The starting design was a 64-residue helical minibinder, set against a largely helical surface of a PAP2 family protein from Alcanivoracaceae. All structures and binding effects described here were predicted by computation, and none was measured in a laboratory.

Target sequence: MLIQAGDFISSNARYVAHAHAAAHKDIDGTLQLILANHAGRWTKAWLKDEVQRGRPDGTDQRSFPSGHTMKASVPAWYVTERYGWREGWPYHVGAAVAGAARVEQKRHYAEDVIGTHLLAWGVTRLVTGRDGAPPPVGVTVERGVRLHFFGAF

Starting binder: ETIKEKIVKEIKKVLGGSANPEDVKLVTLAALGVFDMDDDVNEESEENALKFAVFVAKLLKKKN

The binder's second helix supplied most of the interface. Near its beginning, Asp23 formed a salt bridge with target Lys25, while Leu26 and Leu29 gathered around target Ile27. Further along, Ala30 and Val34 rested on target His18, and Met37 lay among target Arg14, Asn37, His38 and Arg41. In the following loop, binder Asp38 and Asp39 paired with target Arg14 and Arg41, respectively. From the third helix, Phe52 covered target Tyr15, His18 and Ala19, with lesser contacts continuing toward the binder's tail. Every swap below was made in the binder, on the best design so far.

Predicted affinity for the target after Met37Thr was essentially unchanged. Threonine kept methionine's contacts with target Asn37, His38 and Arg41, and it hydrogen-bonded to target Arg14, although a backbone hydrogen bond to Arg41 disappeared. The site evidently did not require a long side chain. The starting design stayed in place.

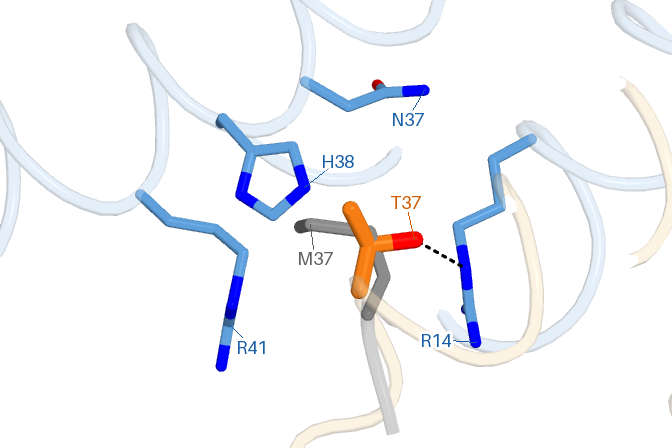
Met37Thr beside target Arg14, Asn37, His38 and Arg41, with the old side chain in gray, the new one in orange and target residues in blue. Throughout, dashed lines are the polar contacts of just the one model drawn; the description keeps to bonds found in a majority of the models.

Gly33Met + Asp36Arg + Met37Phe + Asn64Glu, compared with the starting design, produced far looser predicted binding. No reliable placement of the binder emerged. Gly33 had only grazed target His18 and Ile34, so methionine may have found no room there, and Arg36 would have put positive charge near target Arg41. The blame could not be assigned to any one swap.

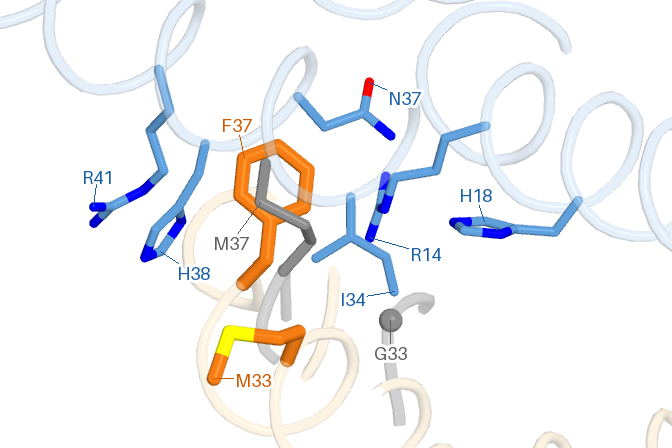
Met37Phe and Gly33Met with target Arg14, His18, Ile34, Asn37, His38 and Arg41.

Lys4Tyr + Asn20Ser + Lys25Leu + Met37Asp appeared detrimental to modelled binding. Binder positions 4 and 20 made no lasting contact before or after, and Leu25 leaned on target Ile27 as the lysine had. Asp37 formed a salt bridge with target Arg41 but gave up methionine's packing. Binder Asp36 also gained a salt bridge, to target Lys71, while Asp38 lost its own and Val56 left target Ala19. The new charge pairs seemingly did not cover the losses.

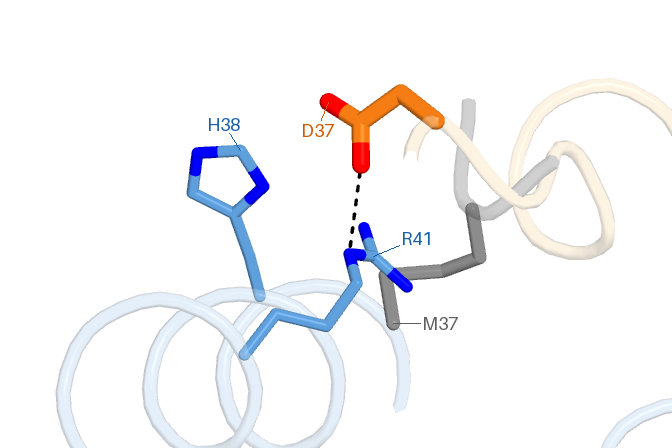
Met37Asp near target His38 and Arg41, with the old binder laid onto the new pose.

What happened to predicted binding with Met37His was that it went down. Histidine made only glancing contact with target Arg14 and Arg41, and binder Asp38 traded target Arg14 for Lys44. A rigid, polar ring probably could not settle where flexible methionine and compact threonine both had.

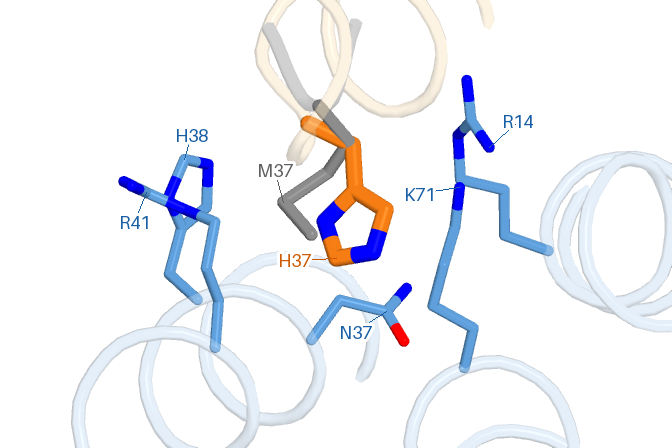
Met37His with target Arg14, Asn37, His38, Arg41 and Lys71.

Consider Lys63Leu, which tended to leave computed binding alone. Lysine had hydrogen-bonded to the backbone of target Ala23, and leucine made a nonpolar contact with the same residue. Binder Val34 also lost its backbone hydrogen bond to target Arg14. This edge of the interface seemed to accept either chemistry, and the starting design was retained.

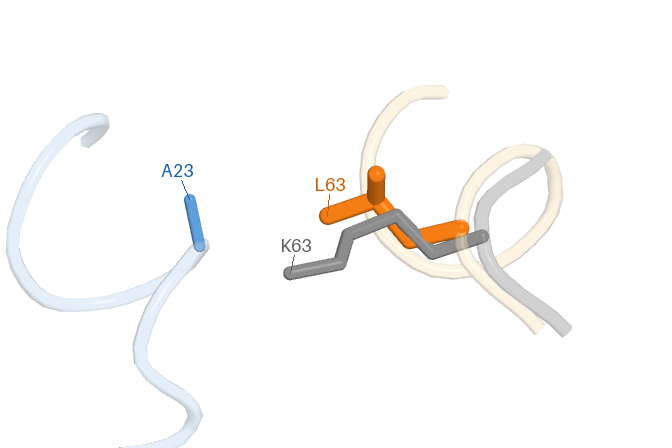
Lys63Leu next to target Ala23.

The complex formed by the target and the binder bearing Gly33Leu + Val34Trp + Met37Glu + Lys63Trp was likely far looser than the starting one. Its arrangement could not be predicted with confidence. Val34 had fitted against target Arg14, Tyr15 and His18, and enlarging both it and its glycine neighbour may have propped the helix off the surface. Glutamate also brought a charge to position 37, so several causes were possible.

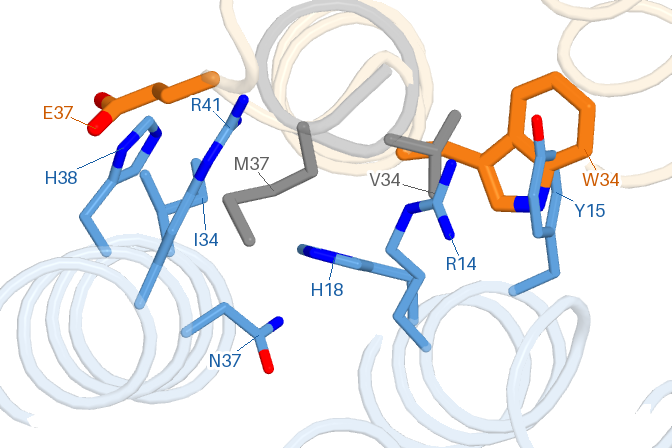
Met37Glu and Val34Trp, laid onto the earlier design's pose, with target Arg14, Tyr15, His18, Ile34, Asn37, His38 and Arg41.

Predicted affinity after Asp38Ser improved. Aspartate had formed a salt bridge with target Arg14, whereas serine only brushed Arg14 and Arg41, so the contacts did not explain the gain. Exposed salt bridges often contribute little, because both charges must shed water to meet, and a small neutral residue may have suited this acidic loop better. The mutant became the best design so far. In it, binder Asp39 paired with target Lys71.

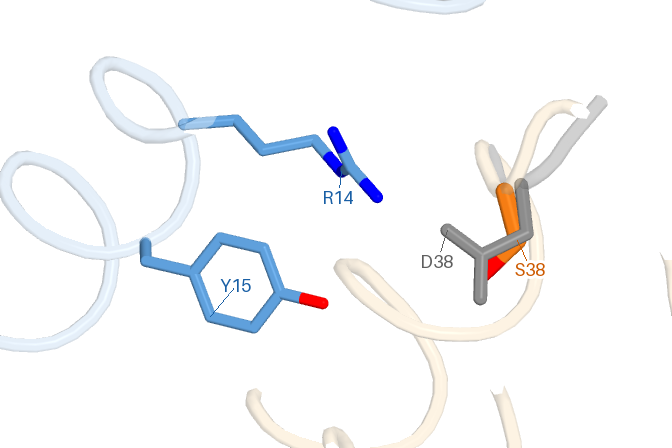
Asp38Ser with target Arg14 and Tyr15.

Ala30Arg + Gly33Ile + Asp39Arg + Lys63Val, compared with the Ser38 design, produced much looser predicted binding. No convincing complex was found. Ala30 had sat against target His18, and Asp39 had paired with target Lys71. The swaps plausibly crowded the helix face and turned an attraction into a repulsion, though their effects could not be separated.

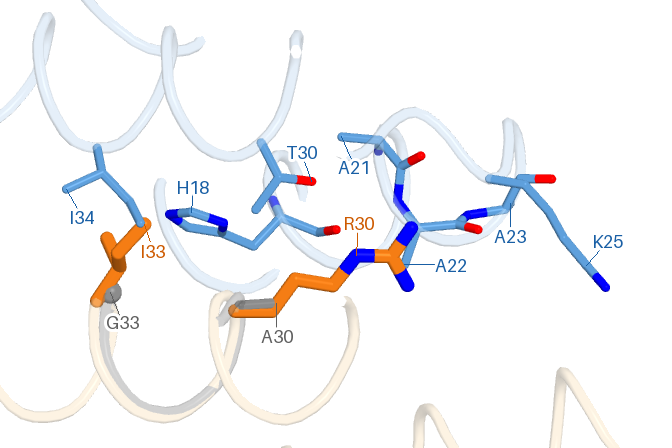
Ala30Arg and Gly33Ile, laid onto the earlier design's pose, with nearby target residues including His18, Ala22, Thr30 and Ile34.

Met37Asp on its own appeared strongly detrimental to modelled binding. Aspartate formed salt bridges with both target Arg14 and Arg41, but it lost methionine's packing on target Asn37 and His38, and binder Val34 came away from Arg14. Nearby arginines can make an acid look like the obvious choice. Here the result suggested that a neutral side chain fitting between them was worth more.

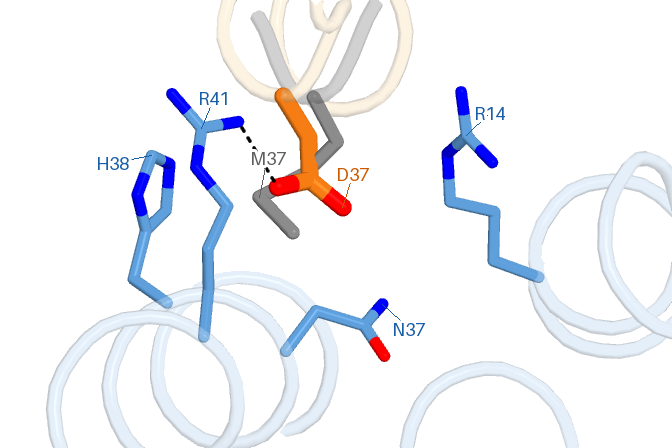
Met37Asp among target Arg14, Asn37, His38 and Arg41.

With Asp23Asn, what happened to predicted binding was that it fell steeply. The salt bridge to target Lys25 vanished, asparagine found no lasting partner, and binder Leu29 lost touch with target Thr30 and Ile34. Since asparagine is nearly the same size as aspartate, the charge itself was probably what secured this end of the helix.

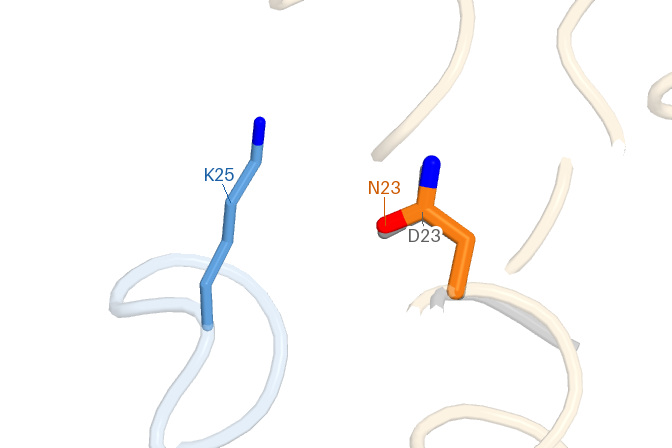
Asp23Asn beside target Lys25.

Consider Phe52Leu, which tended to worsen computed binding greatly. The phenyl ring had spanned target Tyr15, His18 and Ala19, but leucine reached only Tyr15. Binder Asn48 and Phe55 picked up contacts on this patch, while Val34 lost target Arg14 and Asp39 switched from target Lys71 to Arg41. A broad, flat side chain seemed necessary to cover the patch and steady its surroundings.

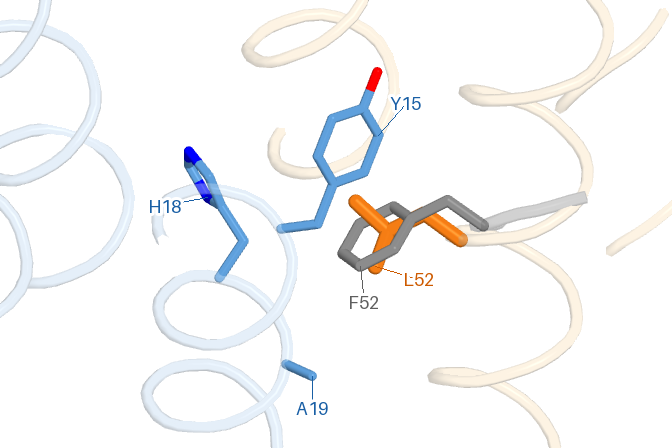
Phe52Leu against target Tyr15, His18 and Ala19.

The complex with the binder bearing Asp23Arg + Leu26Tyr + Ala30Glu + Phe52Leu was likely much looser than with the best design so far. The binder sat differently. Arg23 lay on target Ile27, with the bridge to target Lys25 gone, and Tyr26 moved from the Ala22 region to target Leu31 and Ile34. Glu30 hydrogen-bonded to target His18 and Asn37 and paired with Arg41, while Leu52 met target Arg14 and Tyr15. These new contacts apparently could not replace the original fit.

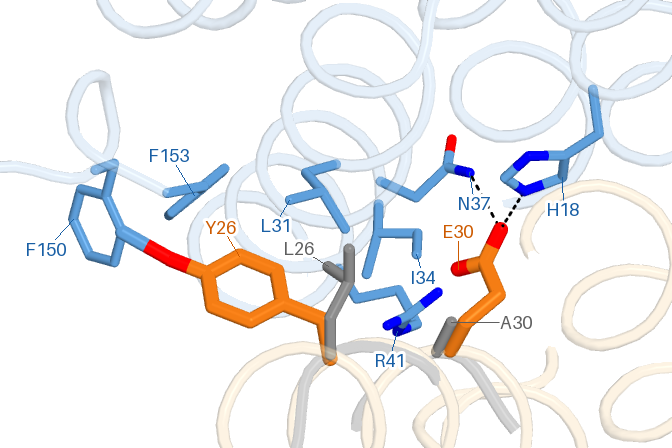
Leu26Tyr and Ala30Glu with target residues including His18, Leu31, Ile34, Asn37 and Arg41, the old binder laid onto the new pose.

Predicted affinity after Met37Val + Glu47Gln + Lys62Ser + Lys63Leu improved. Valine kept methionine's packing on target Arg14, Asn37, His38 and Arg41, and Leu63 rested on target Ala23. Binder positions 47 and 62 stayed out of the interface. Binder Ser38 now hydrogen-bonded to target Arg14 and, through the backbone, to Arg41, while Leu26 took over from Leu29 on target Thr30. Compact valine may have let the loop draw closer, but it was never tested alone, and Lys63Leu had been neutral earlier. All four swaps were carried forward in the new best design so far.

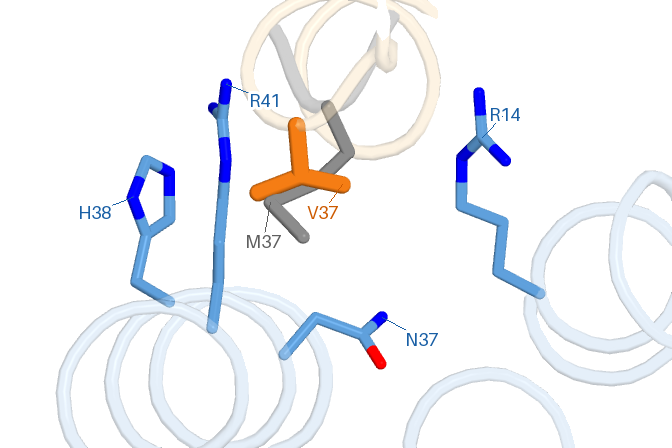
Met37Val among target Arg14, Asn37, His38 and Arg41.

Asn20Ser + Leu26Val + Val37Asp + Val56Ile, set against this Val37 design, produced far looser predicted binding. Binder position 20 remained out of contact, and Ile56 kept target Ala19, but the shorter Val26 no longer reached target Thr30. Asp37 again exchanged packing for salt bridges to target Arg14 and Arg41. Binder Val34 lost Arg14 as well, and Ala30 left target His18. The resemblance to Met37Asp alone made aspartate the leading suspect.

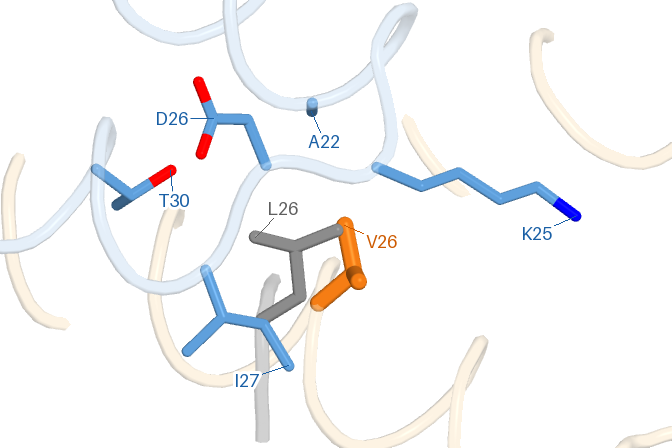
Leu26Val with target Ala22, Lys25, Asp26, Ile27 and Thr30.

Leu26Tyr + Leu29Glu + Val34Ser + Phe52Trp appeared severely detrimental to modelled binding. The binder had no dependable position on the target. All four original residues had made nonpolar contacts, with Leu29 lying on target Ile27, Leu31 and Ile34. A charge on that greasy patch was probably costly, as may have been the changes in size at the other positions.

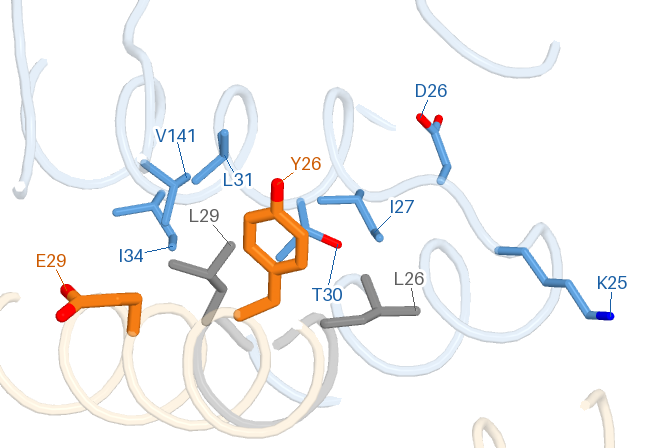
Leu26Tyr and Leu29Glu with target residues including Lys25, Ile27, Thr30, Leu31 and Ile34.

What happened to predicted binding with Phe52Tyr was that it dropped sharply. The ring still lay on target Tyr15 and His18, and tyrosine hydrogen-bonded to the backbone of target Tyr15 and Ala19, but the packing on Ala19 was lost. Binder Asn64 gained a hydrogen bond to target Lys25, while Ser38 lost its bonds and Leu26 left target Thr30. Accommodating the hydroxyl may have shifted the binder. Together with the leucine result, this suggested a close fit to phenylalanine.

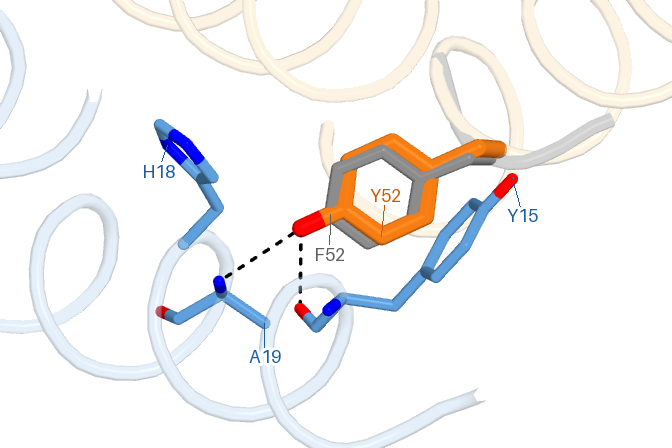
Phe52Tyr against target Tyr15, His18 and Ala19.

The best design overall carried Met37Val + Asp38Ser + Glu47Gln + Lys62Ser + Lys63Leu. It was predicted to bind far better than the start, and its interface was modelled with confidence.

Final binder: ETIKEKIVKEIKKVLGGSANPEDVKLVTLAALGVFDVSDDVNEESEQNALKFAVFVAKLLKSLN

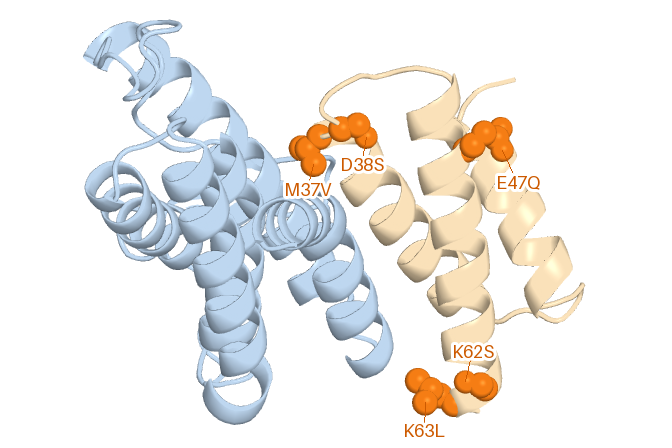
The final complex, with the target in pale blue, the binder in pale orange and the side chains that differ from the start as orange spheres.

For this target, the predictions favored a close, mostly nonpolar fit with a well-placed charge at one end. The clearest preferences were for binder Phe52 over target Tyr15, His18 and Ala19, and for binder Asp23 opposite target Lys25. Binder position 37 did well with neutral valine, threonine or methionine, and position 38 did better with serine than with aspartate. Position 63 accepted lysine or leucine. On evidence from combined swaps only, the predictions also favored keeping binder Leu26 and Leu29 around target Ile27, and the small Ala30, Gly33 and Val34 facing target His18.

They disfavored bulk along that helix face, aspartate or histidine at binder position 37, loss of the charge at 23, and leucine or tyrosine at 52. Across these mutants, extra salt bridges and hydrogen bonds did not rescue predicted binding when they came at the expense of packing.